Interviewer: How does a nanobody grip a site where greasy helical side chains lie between charged residues, beside a loop carrying histidine and proline? The target is a bacterial YdhR family protein.

Target sequence: MHVQIVRFQLKDMSEKEYAAISVELAPAFAEVPGLDSKIWLADASTGTFGGVYCWSDRAAMEEFAKSELFNAVMTHPNLTNITSTDFTVMDSPTRVTLGALVAG

Starting nanobody: QVQLVESGGGLVQAGDSLRLSCAASGRTDNLLAMGWFRQAPGKERERVASILERSGELDYADSVKGRFTISRDNAKRTLYLQMNTLKPEDTAVYYCAAFRGLLLNYWGQGTQVTVSS

The two are predicted to dock like this:
Amino acid sequence: MHVQIVRFQLKDMSEKEYAAISVELAPAFAEVPGLDSKIWLADASTGTFGGVYCWSDRAAMEEFAKSELFNAVMTHPNLTNITSTDFTVMDSPTRVTLGALVAG
Amino acid sequence: QVQLVESGGGLVQAGDSLRLSCAASGRTDNLLAMGWFRQAPGKERERVASILERSGELDYADSVKGRFTISRDNAKRTLYLQMNTLKPEDTAVYYCAAFRGLLLNYWGQGTQVTVSS
Repeated sequence: MHVQIVRFQLKDMSEKEYAAISVELAPAFAEVPGLDSKIWLADASTGTFGGVYCWSDRAAMEEFAKSELFNAVMTHPNLTNITSTDFTVMDSPTRVTLGALVAG
Repeated sequence: QVQLVESGGGLVQAGDSLRLSCAASGRTDNLLAMGWFRQAPGKERERVASILERSGELDYADSVKGRFTISRDNAKRTLYLQMNTLKPEDTAVYYCAAFRGLLLNYWGQGTQVTVSS
């Protein structure tokens, strides 16, 4: 499992508009090969939004980086200060706490 | 639907100028942004210049600042890109784009710009 965290801020787009667009976008992300889950992030206090992507492996993330969907996000005029960082997963401790993530 | 048609591309020499035009038709209300993008062979498409529709804020890629100017004529529904001091590195297919959302984006067919040394 490989984890990617993407963050950005909005220009000339309200939080409410971004929330609506995110609901429309979500089905496209559900179809991304090797994307096991995406947690959509919001922090109104800083105006920061983004996602936590859980990839099946690093190769799936790298293939997504070449996609039109990712390119459209990275070049969108209304998104600014876009950052992406990625991590391998520490299996043993994660397995101990994984049930807490899905318990909701 | 938004329909976009680019024109004004061509073959020019380094140092020359060109003006690209993008005629917009259809439903052009409530757009978030419009812009010019380019794609050179073997490279990913990159944003060249954009206008945010609400604020009118302009943005330029660092590689074109001071040389390129984006503008529009709202009465004619036309977006322009004035390209001055062209370099061989500016050779690409140039696309006009309109943005209503992250997925509801409209693209022209592109116009080729070739800058010879």

Designer: It has to cover nonpolar surface while giving polar groups partners. All structures and outcomes here come from comparing computed predictions, not from measurements. Numbering is sequential along each chain, and every trial edits the reference, the best nanobody so far.

Interviewer: Take S50G, F99A and N105L. Binder S50 and F99 rest on target P77; F99 also meets target H76, which N105 grazes.

Designer: Predicted binding is much weaker, with no reliable pose. Trimming two side chains around the proline may leave it poorly covered.

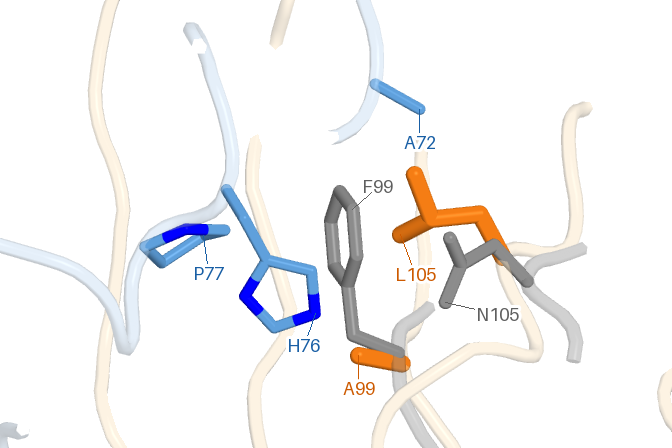
F99A and N105L near target H76 and P77, with old side chains gray, new ones orange and target residues blue. The close-ups each come from a single predicted structure, whose polar contacts are dashed; the text counts only contacts that most of the models share.

Interviewer: What about N30G, S55N and F99M? Binder N30 has no steady contact, S55 hydrogen-bonds to target D12, and F99 covers target H76 and P77.

Designer: The combination is predicted to be very damaging. No clear arrangement emerges, so contacts cannot explain why.

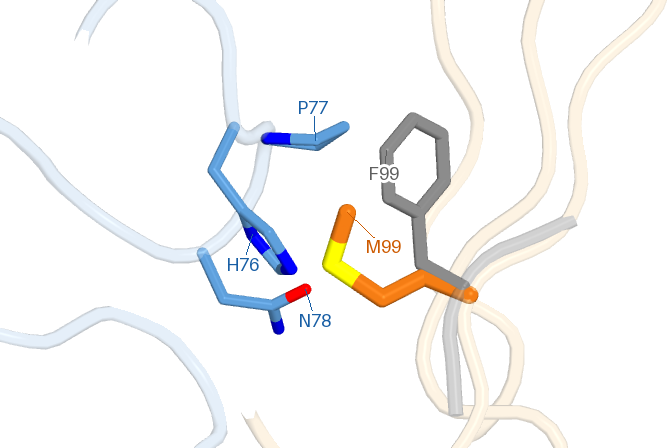
F99M beside target H76, P77 and N78.

Interviewer: Suppose S55N, at the target D12 contact, accompanies G101A and L102I. In CDR3, G101's backbone bonds to target H76, while L102 nestles among target I21, L25, H76 and L79.

Designer: This underperforms in silico, though less severely. Its placement is uncertain, and these modest edits offer no obvious cause.

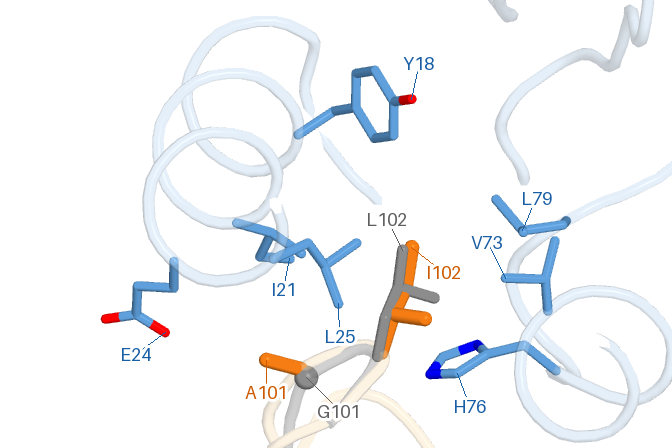
L102I and G101A near target I21, L25 and H76.

Interviewer: And L32K, G101T, L102D and N105S? Binder L32 skims target D12, M13 and N78; the other three sit around target H76.

Designer: They are predicted to destabilize the complex greatly, leaving no dependable pose. Burying aspartate where leucine met nonpolar side chains is plausibly costly, since a charge must shed its water.

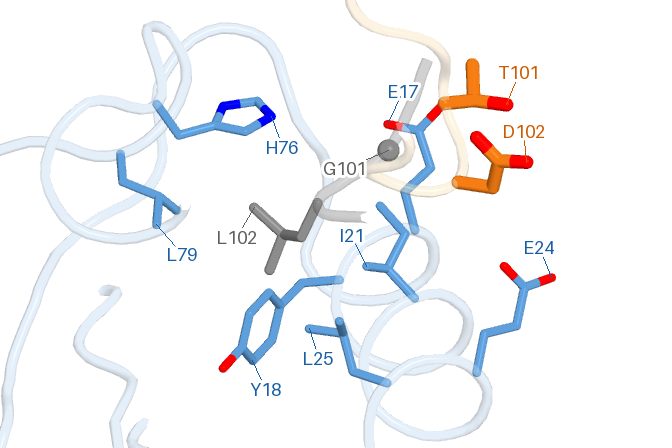
L102D and G101T near target I21, L25 and H76.

Interviewer: How do F99M, G101A and L102I fare together? All three original residues touch target H76.

Designer: The modelled interaction gets much weaker, and its geometry is unresolved. Reshaping three nearby residues may unsettle CDR3 in this background, but that is conjecture.

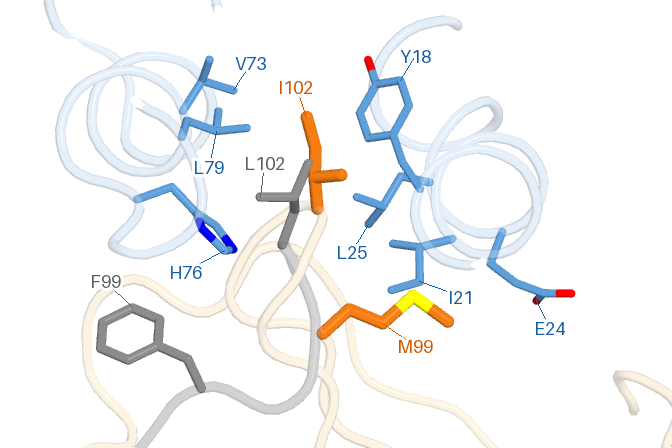
L102I and F99M near target L25, H76 and L79.

Interviewer: Consider A33F, G101H, L102A and L103Y. Binder A33 touches target P77, G101 bonds to target H76, and both leucines contact target L25.

Designer: Predicted binding is far weaker, without a convincing fit. Three added rings could crowd the interface, while alanine probably underfills the target's hydrophobic patch.

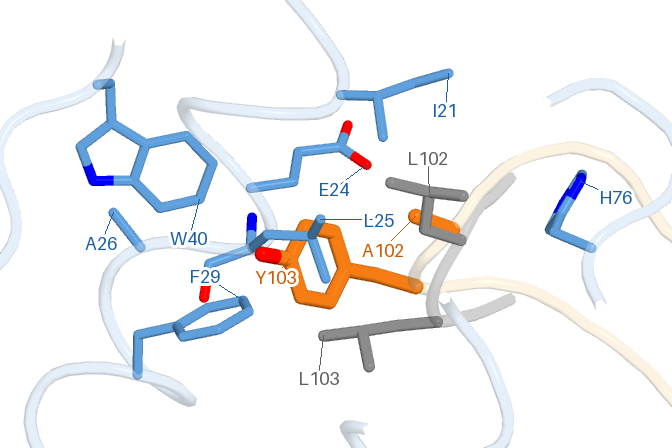
L102A and L103Y near target I21, E24 and L25.

Interviewer: What of L52E, S55K, F99D and N105Y? Binder L52 lies against target K11, D12 and P77, S55 bonds to target D12, and the other two adjoin target H76.

Designer: This trial underperforms badly in silico and yields no trustworthy pose. Two carboxylates replacing nonpolar groups probably suit the proline ring poorly.

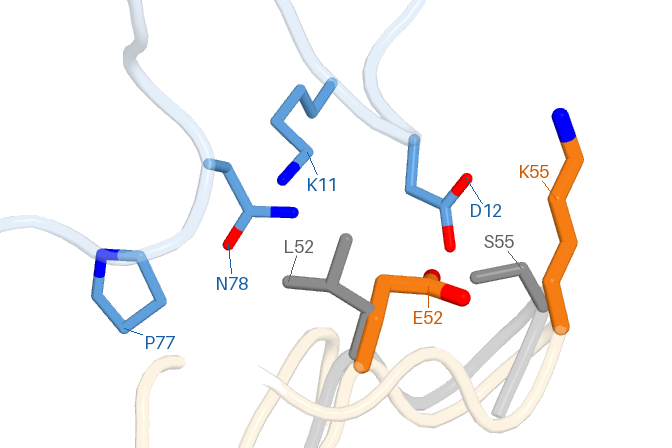
L52E and S55K near target K11, D12 and P77.

Interviewer: Then S50R, L52F and F99L, all replacing residues that surround target P77?

Designer: They are predicted to be strongly damaging. The binder has no settled position; perhaps the bulkier arginine and phenylalanine leave the proline too little room.

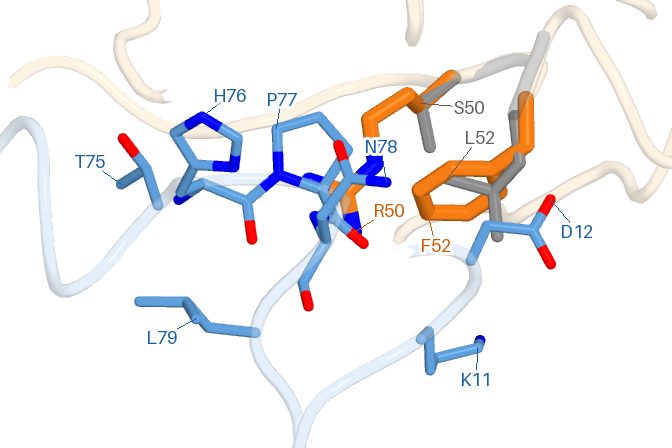
L52F and S50R near target K11, D12 and P77.

Interviewer: How about A33S, L102I and L104D? Binder A33 meets target P77, L102 occupies the hydrophobic patch, and L104 just brushes target E24.

Designer: The set is predicted to be advantageous, and all three edits enter the reference. Binder S33 keeps the proline contact and adds a hydrogen bond to target N78. I102 retains leucine's partners, D104 makes no steady contact, and binder L103 now reaches target L69. A small hydroxyl bonding without crowding may help, though no edit is isolated.

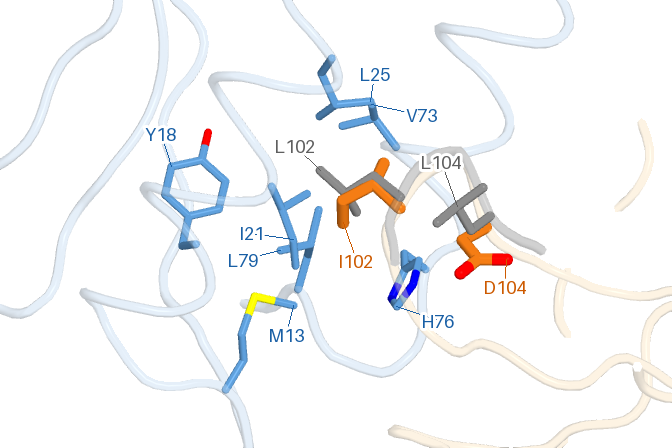
L102I and L104D with target I21, L25, H76 and L79.

Interviewer: From there, take L32P, S50H, E57I and G101D. The L32 and G101 backbones bond to target N78 and H76 respectively, S50 touches target P77, and E57 pairs with target K11.

Designer: The modelled interaction gets far weaker, with no credible pose. Proline lacks a backbone hydrogen donor and isoleucine cannot form a salt bridge, so lost polar contacts may contribute.

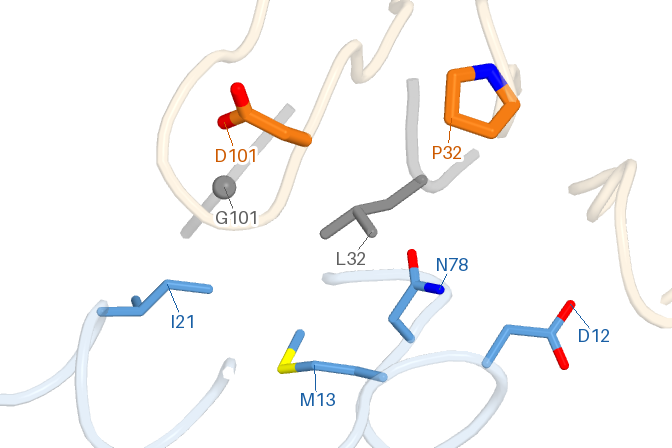
L32P and G101D near target D12, I21 and N78.

Interviewer: And L32P with L52T, I102V and L103D? Binder L32 bonds to target N78, L52 spans target K11, D12 and P77, and I102 and L103 share target L25.

Designer: These are predicted to destabilize the complex severely. No pose is firm, but shorter or charged side chains probably sacrifice nonpolar coverage.

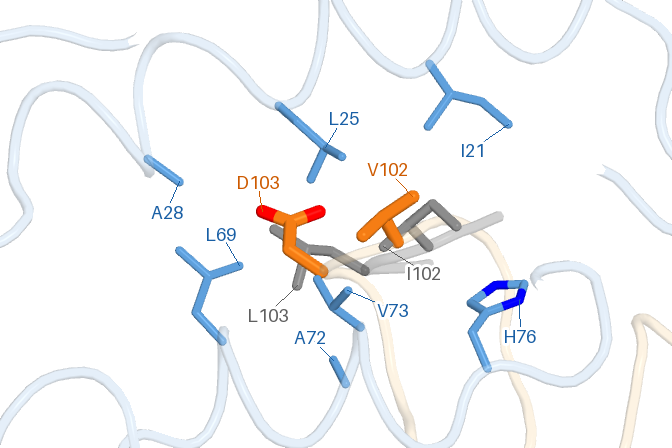
I102V and L103D near target I21, L25 and L69.

Interviewer: What happens with S33Y, S55K, F99L and L103D? Binder S33 and F99 flank target P77, S55 bonds to target D12, and L103 contacts target L25 and L69.

Designer: Predicted binding is much weaker, and the placement unclear. Tyrosine may be too large beside the proline, and aspartate is a poor partner for two leucines.

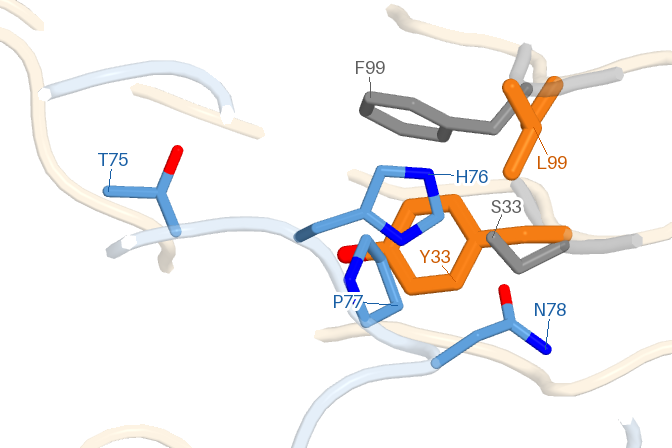
S33Y and F99L near target H76, P77 and N78.

Interviewer: Consider L32I, R54Y, I102S and L103A. Binder L32 bonds to target N78, R54 engages target D12 and E17, and the other two cover the hydrophobic patch.

Designer: The variant underperforms heavily in silico, lacking a defined pose. Likely costs include the salt bridge to target E17 and much of CDR3's nonpolar surface.

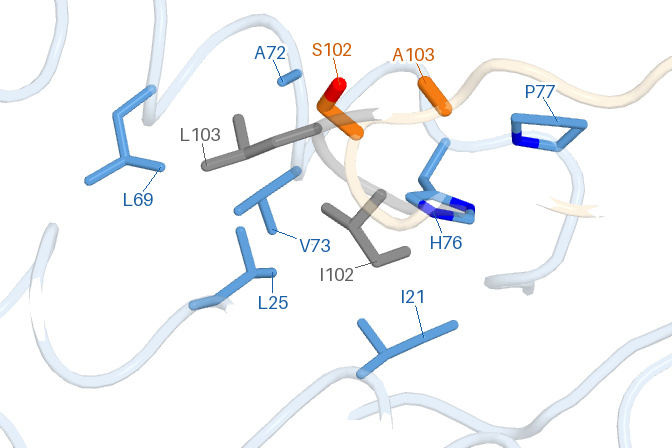
I102S and L103A near target I21, L25 and L69.

Interviewer: What about N30G, S55N, F99M and G101A? Binder N30 has no regular partner, S55 bonds to target D12, F99 covers target H76 and P77, and G101 bonds to that histidine.

Designer: Together they are predicted to stabilize the complex, and all four join the reference. G30 stays free of steady contact. N55 keeps the backbone bond to target D12, trading the side-chain bond for packing. M99 retains phenylalanine's partners, and A101 keeps its bond while touching target I21, a possible benefit of the methyl.

Elsewhere, binder R100 gains a salt bridge to target E24, R54 bonds to target D12 through its own backbone instead, and R47 loses its bond to target T75's backbone. All four edits appear in earlier losing combinations, so context seems to matter, although the contacts don't show why.

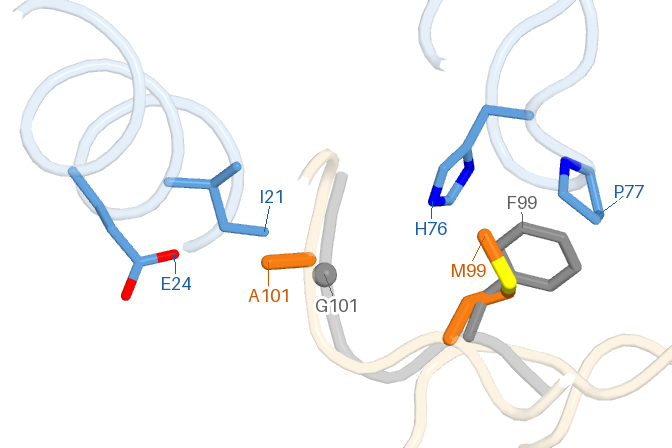
F99M and G101A near target I21, E24, H76 and P77.

Interviewer: Then S50M, D59N and I102E? Binder S50 adjoins target P77, D59 pairs with target K11, and I102 fills the hydrophobic patch.

Designer: They are predicted to be highly damaging, and no reliable arrangement appears. Putting a charge in the patch while removing one from a salt bridge probably hurts both places.

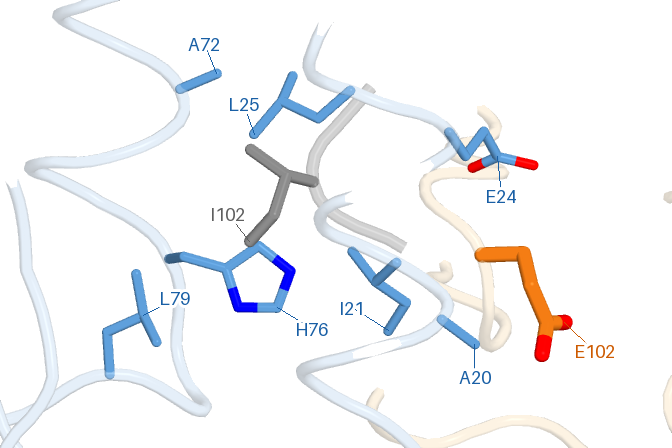
I102E near target I21, L25, H76 and L79.

Interviewer: And S33H, L52T, R100N and I102V? Binder S33 and L52 border target P77, R100 pairs with target E24, and I102 sits in that same patch.

Designer: The modelled interaction gets much weaker, with the pose in doubt. Crowding at the proline, a lost charge pair and reduced packing are all possible causes.

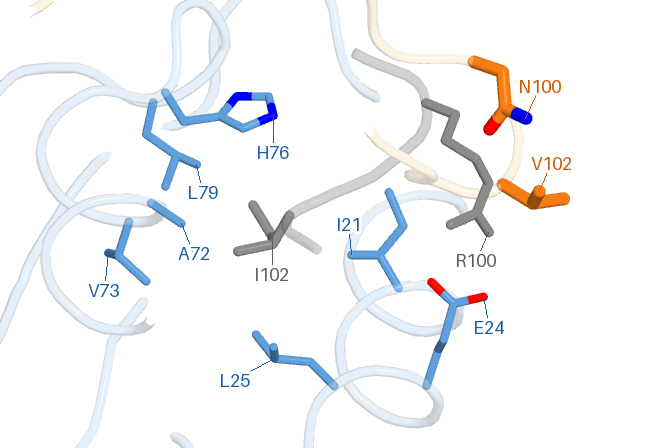
I102V and R100N near target I21, E24 and L25.

Interviewer: Which design comes out best overall?

Designer: The one carrying N30G, A33S, S55N, F99M, G101A, L102I and L104D. It far outperforms the start in silico, and its interface is confidently predicted.

Final sequence: QVQLVESGGGLVQAGDSLRLSCAASGRTDGLLSMGWFRQAPGKERERVASILERNGELDYADSVKGRFTISRDNAKRTLYLQMNTLKPEDTAVYYCAAMRAILDNYWGQGTQVTVSS

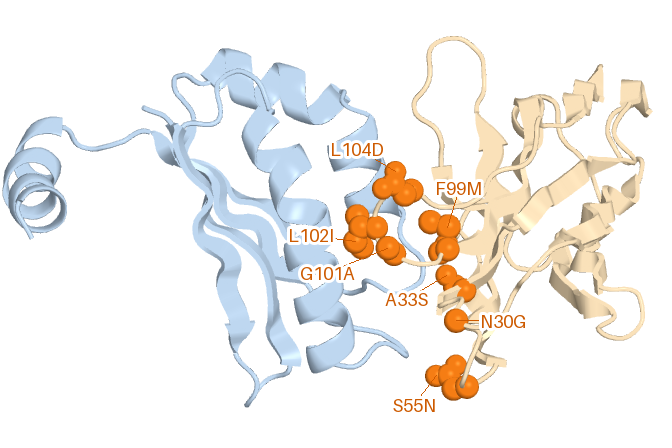
The final complex, with the target pale blue, the binder pale orange and changed side chains as orange spheres.

Interviewer: So what does this target want from a binder?

Designer: The predictions favor a snug cradle for target P77: small residues at binder positions 33 and 50, with serine 33 also bonding to target N78, and nonpolar ones at 52 and 99. They favor covering target I21, L25, L69 and L79 with binder A101, I102 and L103. Around that core, binder R54 and R100 pair with target E17 and E24, binder E57 and D59 pair with target K11, and backbone bonds hold target D12, H76 and N78.

They disfavor bulk at binder 33 and 50, proline at 32, and charged or shortened side chains at 102 and 103. Because every trial combines edits, each preference remains an inference.